# Substitutions in a minibinder against a DUF6129 protein

The starting design is a 91-residue helical minibinder that sits against a DUF6129 domain-containing protein from Methylococcaceae.

Target sequence: MVTQELADTIAATVESLGIDETVIGRLRADHPGIHFTYCIDDDIPNHEPVLECPGFNLYLVDGRDHCLCLTQNYEQASGFVVAEIIND

Starting design: NNNKKPLSDEELFNIVLYLQLKAEDVLAGKITLKEFEEEAKMLLEHYKDIFITKKDKKQIFGRMKEDLKKFNAKEILKIVEKALNEFIASQ

Predicted complex (target, then binder):
């Protein structure tokens, strides 16, 4: 189940490891059944993150119907987007 | 053209996000490249009432390429481009 406590754990993991080609795979291995994906934060249209972190934001996603969309509702969430903040 | 809605920014982002999720499944060995191609086609069927332009394709592909830059995902990107080209050709 996606909760604020899980979001805090994910944020700590990403802060510790940094964003590279392995971090999403590590999150998936540590939290089976939870969706994880990556994007660039600037690509996100008109949504608020659930956590703001140094160098990235976390967002919730709902992916239960062969589509993904961002959500603010933990009860509907199936996972997270790790959205890297790129200063260029 | 007149019978289909344009692709919104939200829909474009959601397409990219779903394809990224499935691309990461390929990289983790969870699905094959062939299964990824099938997923991309199924996703685009959800948007059959939306008109996706060549400009939209360039945005989707460009975001995928940037998002996958860290992952050496050349074959995944070829499949994405093929699926989008086929979808646009069928409109």
């Amino acid at each position: 189940m996606v909760t604020q406590e899980l979001a805090d754990t994910i944020a700590a993991t990403v802060e510790s490891l940094g964003i590279d080609e392995t971090v999403i795979g590590r999150l998936r291995a540590d939290h089976p059944g939870i969706h994880f994906t990556y994007c660039i934060d600037d690509d996100i249209p008109n949504h608020e993150p659930v956590l703001e972190c140094p160098g990235f934001n976390l967002y919730l996603v709902d992916g239960r119907d062969h589509c993904l969309c961002l959500t603010q509702n933990y009860e509907q969430a199936s996972g997270f987007v790790v959205a890297e903040i790129i200063n260029d | 053209n007149n019978n289909k809605k344009p692709l919104s920014d939200e829909e474009l982002f959601n397409i990219v996000l779903y394809l990224q999720l499935k691309a990461e499944d390929v990289l983790a060995g969870k699905i094959t490249l062939k299964e990824f191609e099938e997923e991309a086609k199924m996703l685009l069927e959800h948007y059959k009432d939306i008109f996706i332009t060549k400009k939209d394709k360039k945005q989707i592909f460009g975001r995928m390429k940037e998002d996958l830059k860290k992952f050496n995902a050349k074959e995944i990107l070829k499949i994405v481009e093929k699926a989008l080209n086929e979808f646009i050709a069928s409109q």

The binder's first helix supplies most of the interface. Its F13 nestles among target C39, D43, I44, P45 and L70, its L17 and L21 cover target T37 and L68, and its E24 and D25 form salt bridges with target R28. The second helix meets the target's H66 loop, while R63 on the third pairs with target D43. All structures and changes in binding here come from computation, not measurement.

Step 1. Q: Would the M42L variant be a stronger or a weaker candidate for binding the target?

A: Neither; it is predicted to be about equivalent. Leucine rests against target H66 from the second helix just as methionine does, so either nonpolar side chain seems adequate. The starting design remains the running best.

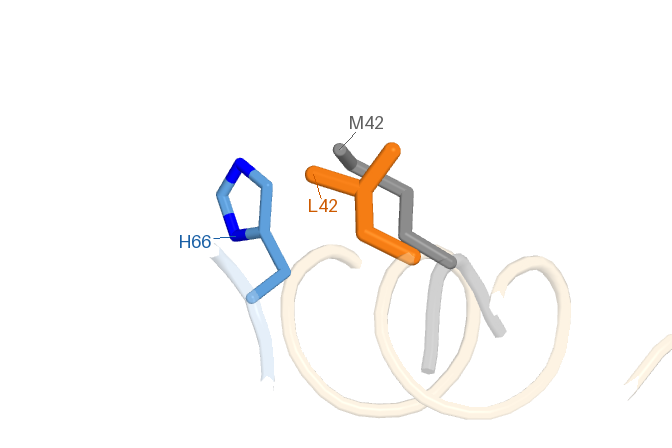
M42L beside target H66, with the old side chain gray, the new one orange and the target residue blue. Throughout, dashed lines are the polar contacts of just the one model drawn; the discussion ignores those that don't recur across predictions.

Step 2. Q: Is Y18L+H46N a gain or a loss for binding?

A: A predicted loss. Binder Y18 and H46, on the first and second helices, both lean on target H66 and C67. The variant cannot be placed reliably, and this pairing does not separate the two effects.

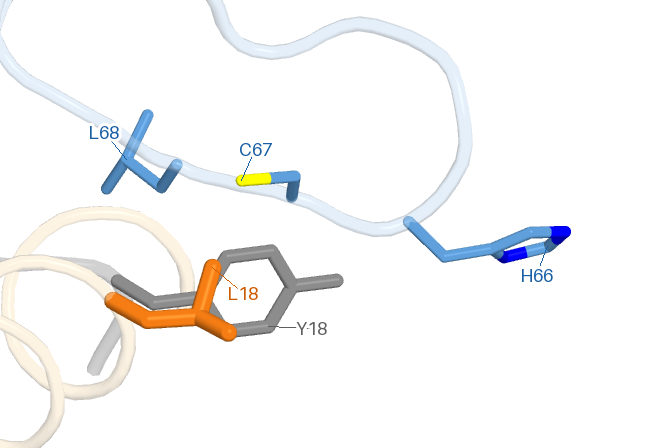
Y18L near target H66, C67 and L68.

Step 3. Q: True or false: F13I+L17V would boost the binder's affinity for the target?

A: False; predicted affinity drops sharply. Both first-helix side chains shrink, which may underfill the sites around target P45 and L70 (for F13) and L68 and V81 (for L17). No dependable pose is available to confirm this.

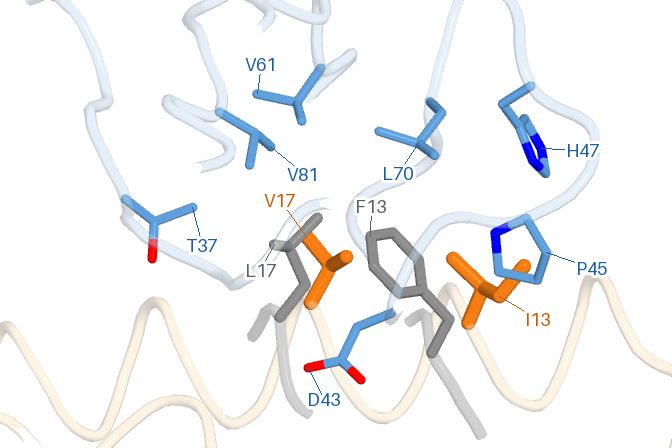
F13I+L17V among target T37, P45, L70 and V81.

Step 4. Q: If Y18L alone went into the binder, would the complex be more or less stable?

A: Less stable, as modelled, even without H46N. Leucine probably cannot replace the broad ring that tyrosine lays against target H66 and C67, though the new contacts are uncertain.

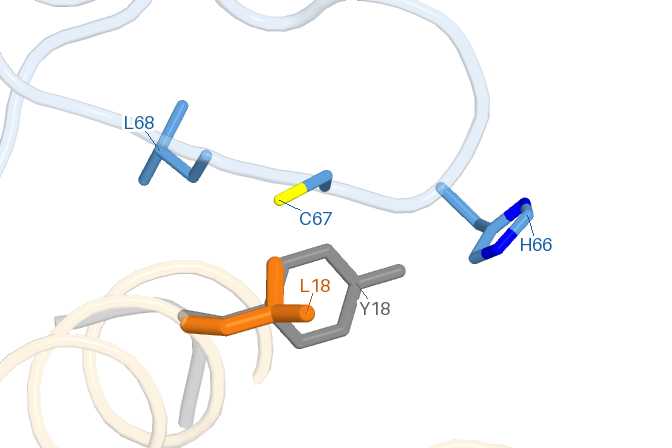
Y18L with target H66, C67 and L68.

Step 5. Q: If F13D+H46Y were the only difference from the running best, would binding remain the same?

A: No, it is expected to decrease greatly, and the binder's placement becomes unclear. Aspartate would put a negative charge into F13's largely nonpolar site, beside acidic target D43. That is a plausible cause, but the larger ring near target H66 and C67 may contribute.

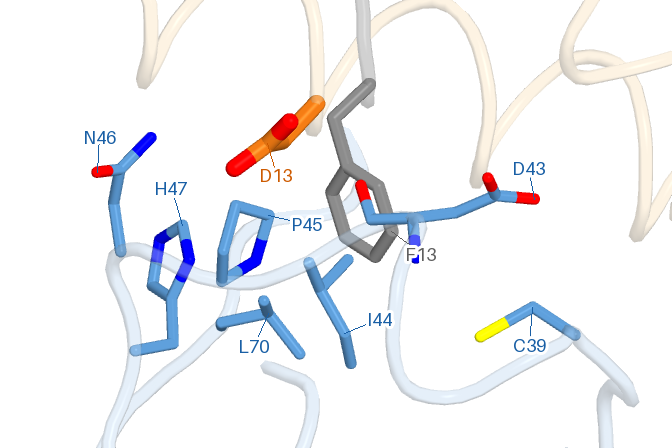
F13D among target C39, D43, I44, P45 and L70.

Step 6. Q: Would the F71N variant be a stronger or a weaker candidate?

A: Stronger, by prediction. Binder loop residue F71 lies against acidic target E21, whereas asparagine hydrogen-bonds to target R28. The binder shifts: its Q20 meets target T37 and hydrogen-bonds to the Y38 backbone, its L17 trades target T37 for C69, and its F13 leaves target C39 and D43. The benefit may come from this reseating. F71N joins the running best.

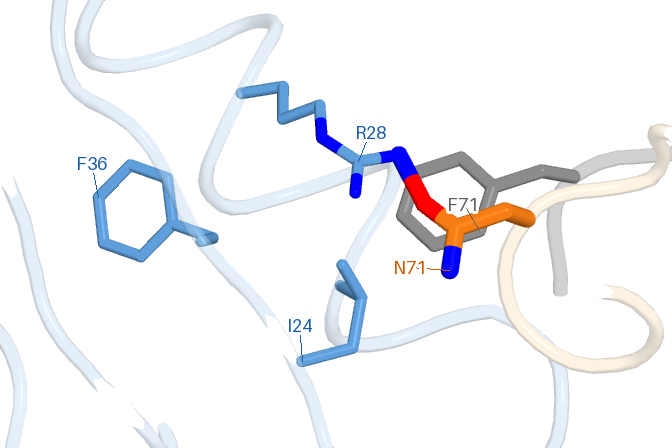
F71N near target I24, R28 and F36, with the old binder laid onto the new pose.

Step 7. Q: Would you call Y18W+Q20S a gain or a loss for binding?

A: A computed loss. Tryptophan keeps the contact Y18 now makes with target L68. Serine, apparently too short, only grazes target T37 and lacks glutamine's hydrogen bond to the target's Y38 backbone. Binder D67 also loses its bond to that backbone. Either substitution could be responsible.

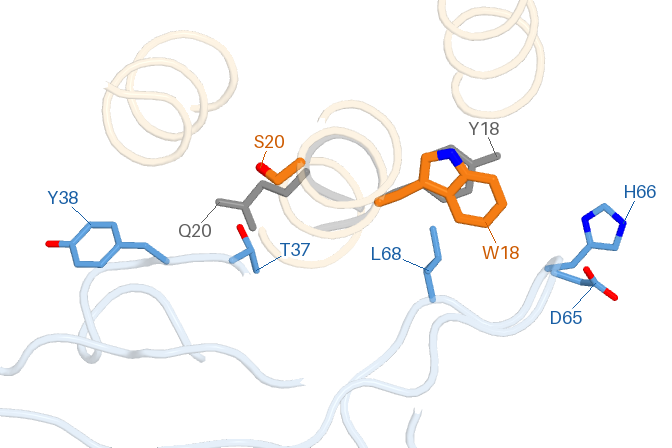
Y18W+Q20S near target T37, Y38, H66 and L68.

Step 8. Q: True or false: L17F would boost affinity?

A: False; modelled affinity falls steeply. Binder L17 fits against target V61 and C69, while the variant finds no convincing pose. The site probably lacks room for a rigid aromatic ring.

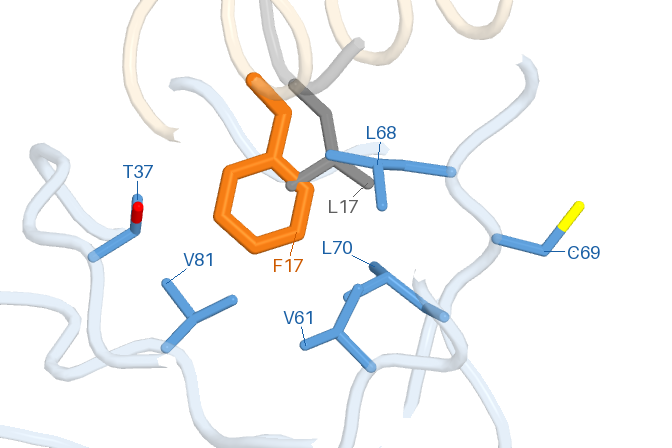
L17F among target T37, V61, L68, C69 and V81.

Step 9. Q: If Y18L went into the binder now carrying N71, would the complex be more or less stable?

A: Less stable, by prediction. Tyrosine sits against target L68, but leucine only skims H66 and L68, suggesting insufficient reach. Binder Q20 also loses its contact with target T37.

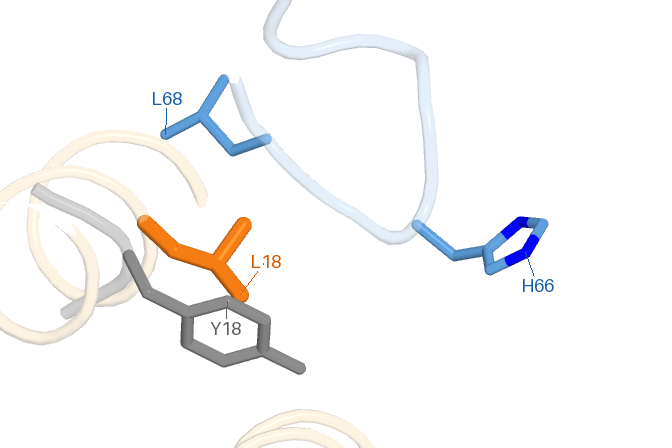
Y18L beside target H66 and L68.

Step 10. Q: If L21I+A28E were the only difference from the running best, would binding remain the same?

A: No, it is predicted to increase. On the first helix, isoleucine keeps leucine's contacts with target H35 and L68 but gives up V61. Glutamate brushes target R28 and I34, where alanine has no lasting contact. Attraction to the arginine may help, though neither substitution is tested alone. Both are carried forward.

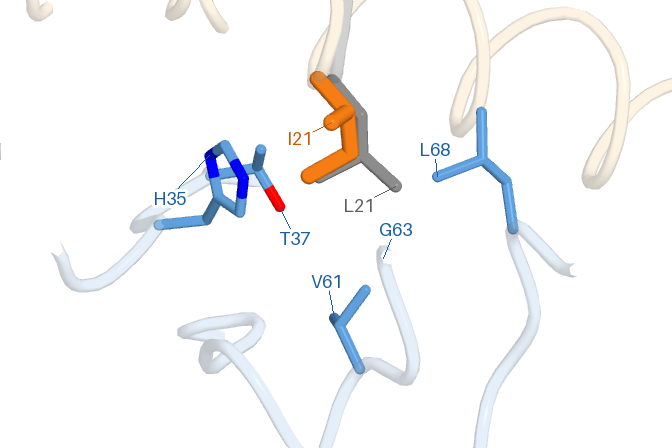
L21I among target H35, T37, V61 and L68.

Step 11. Q: Would the I21M variant be a stronger or a weaker candidate?

A: Weaker, as computed. Methionine keeps target L68 and gains backbone hydrogen bonding with R28 and T37, but loses H35. The binder shifts: its F13 regains target C39 and D43, its L17 leaves target V61 and C69 for T37, and its Q20 slips off T37. A branched side chain may seat the helix better than a flexible one.

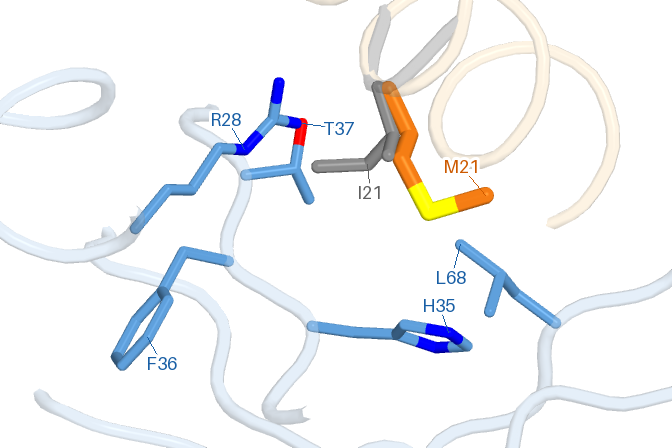
I21M near target R28, H35, T37 and L68, with the old binder laid onto the new pose.

Step 12. Q: Is E66R, in your view, a gain or a loss for binding?

A: A large predicted gain. Third-helix glutamate touches target Y38, whereas arginine lies along target I40 and forms a salt bridge with D43. Reversing the charge likely suits this acidic stretch. The pose moves, bringing binder F13, N14 and L17 onto target D43, C69 and L68 respectively, while binder E24 leaves target H35. E66R enters the running best.

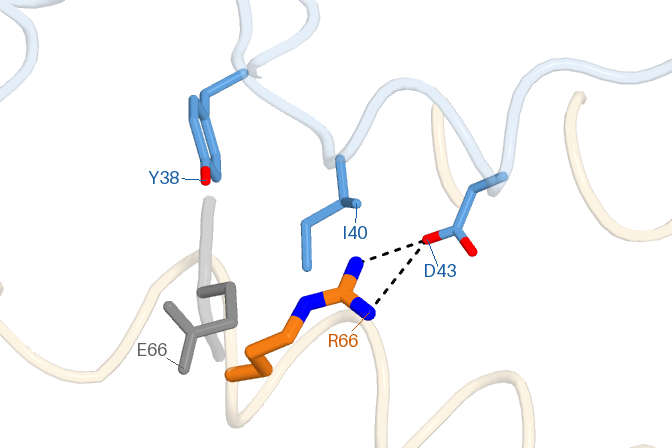
E66R beside target Y38, I40 and D43.

Step 13. Q: True or false: D67Y would boost affinity?

A: False; predicted affinity goes down. Third-helix D67 touches target Y38 and sits near like-charged D43. Tyrosine removes that repulsion, adds contacts with target C39 and I40, and hydrogen-bonds to D43. However, D43 loses its salt bridge with binder R66 and its contact with binder F13, which probably costs more.

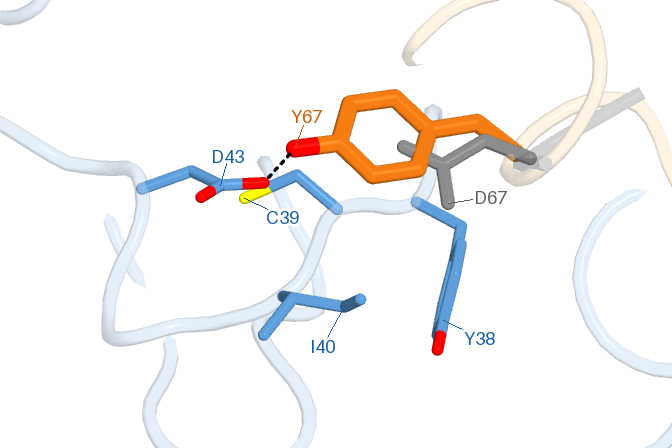
D67Y among target Y38, C39, I40 and D43.

Step 14. Q: If N71F went into the binder, would the complex be more or less stable?

A: Less stable, as modelled. Neither loop residue now touches the target consistently, but binder Q20 loses its hydrogen bonds to target T37 and the Y38 backbone. Asparagine therefore seems to help indirectly.

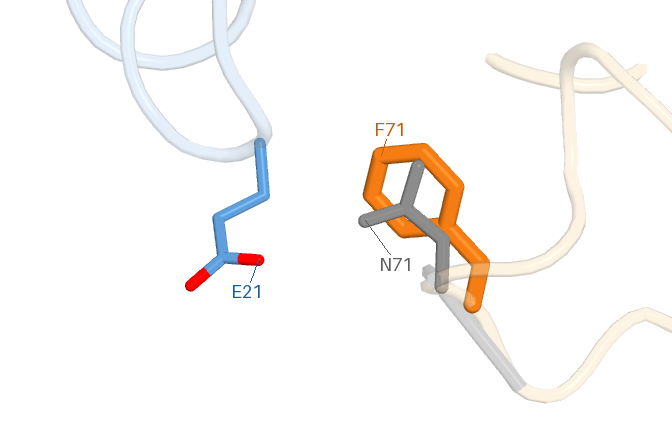
N71F near target E21.

Step 15. Q: If Y18L were the only difference from the present running best, would binding remain the same?

A: No, it is expected to decrease. Both side chains meet target L68, so the contacts do not explain the loss, though it agrees with steps 4 and 9.

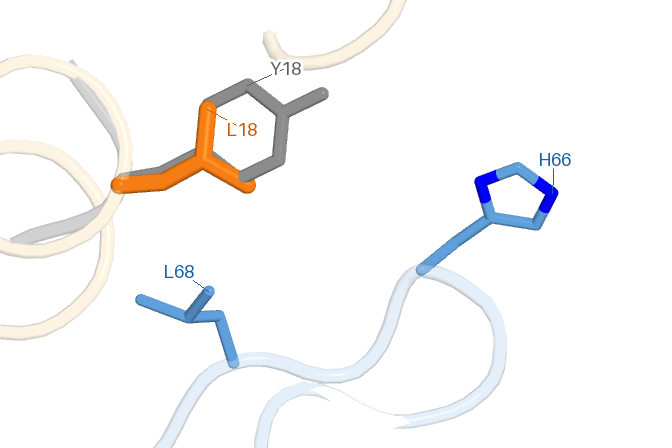
Y18L alongside target H66 and L68.

Step 16. Q: Would I21F+R66Q make a stronger or a weaker candidate?

A: Weaker, by prediction. Phenylalanine keeps target H35 and L68 but loses T37, and neutral glutamine keeps target I40 without the D43 salt bridge. Binder L17 slides from target V61 and C69 to T37 and V81, and binder Y18 gains a hydrogen bond to target H66. Lost charge, added bulk or both could be at fault.

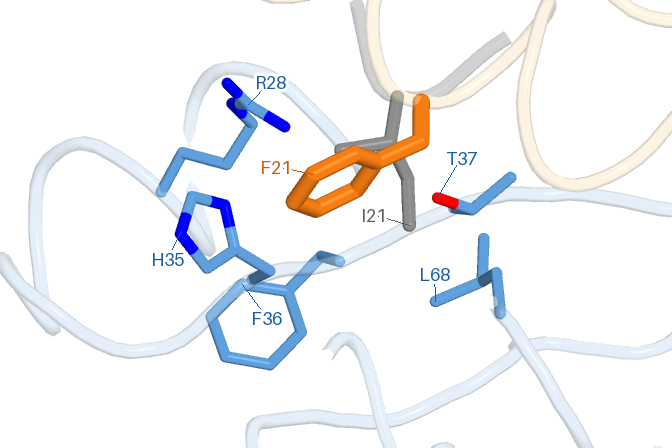
I21F among target H35, T37 and L68.

Step 17. Q: Is R63Y a gain or a loss for binding?

A: A large predicted loss. Tyrosine still touches target D43 from the third helix but cannot form arginine's salt bridge, suggesting that charge matters here. Binder L17 also swaps target C69 for V81, and binder N14 picks up target L68.

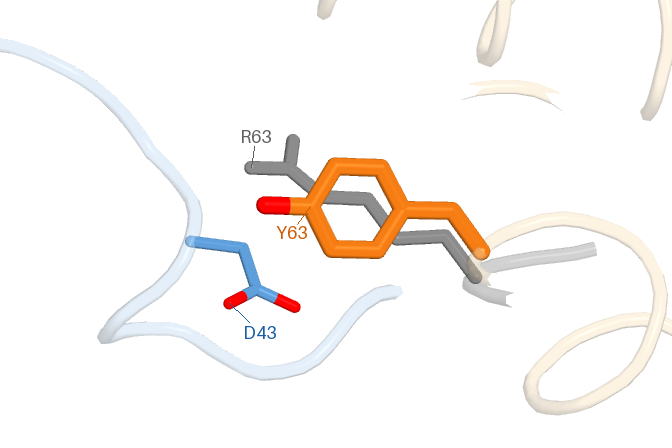
R63Y beside target D43.

The overall best is the design from step 12, carrying L21I+A28E+E66R+F71N. It is predicted to bind far better than the start, with a confidently modelled interface.

Final design: NNNKKPLSDEELFNIVLYLQIKAEDVLEGKITLKEFEEEAKMLLEHYKDIFITKKDKKQIFGRMKRDLKKNNAKEILKIVEKALNEFIASQ

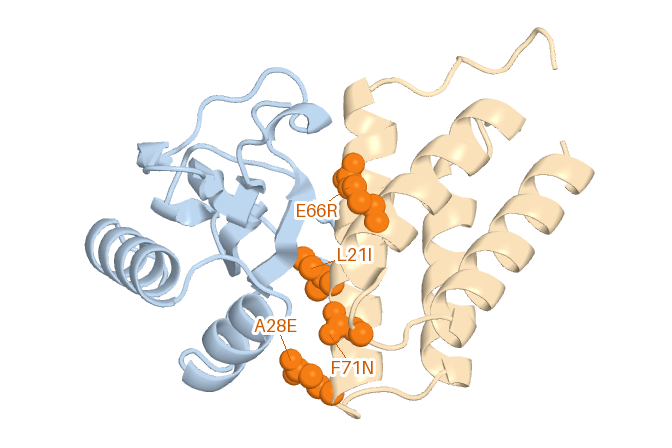
The final complex, with the target pale blue, the binder pale orange and side chains that differ from the start as orange spheres.

The predictions favor a first helix with a closely fitted nonpolar face: aromatic F13 by target P45 and L70, medium-sized L17 by target V61 and C69, tyrosine at 18 by target L68, and branched I21 by target H35. Polar groups flank it, with binder Q20 hydrogen-bonding to target T37 and the Y38 backbone, and acidic binder E24, D25 and E28 facing target R28. They also favor third-helix arginines at 63 and 66 for target D43, and asparagine at loop position 71. Binder position 42 accepts methionine or leucine in the starting design.

In the binder, the predictions argue against aromatic rings at 17, 63, 67 and 71, leucine at 18 and methionine at 21. Shrinking or charging F13 and shortening Q20 also look unfavorable, although those substitutions appear only alongside others.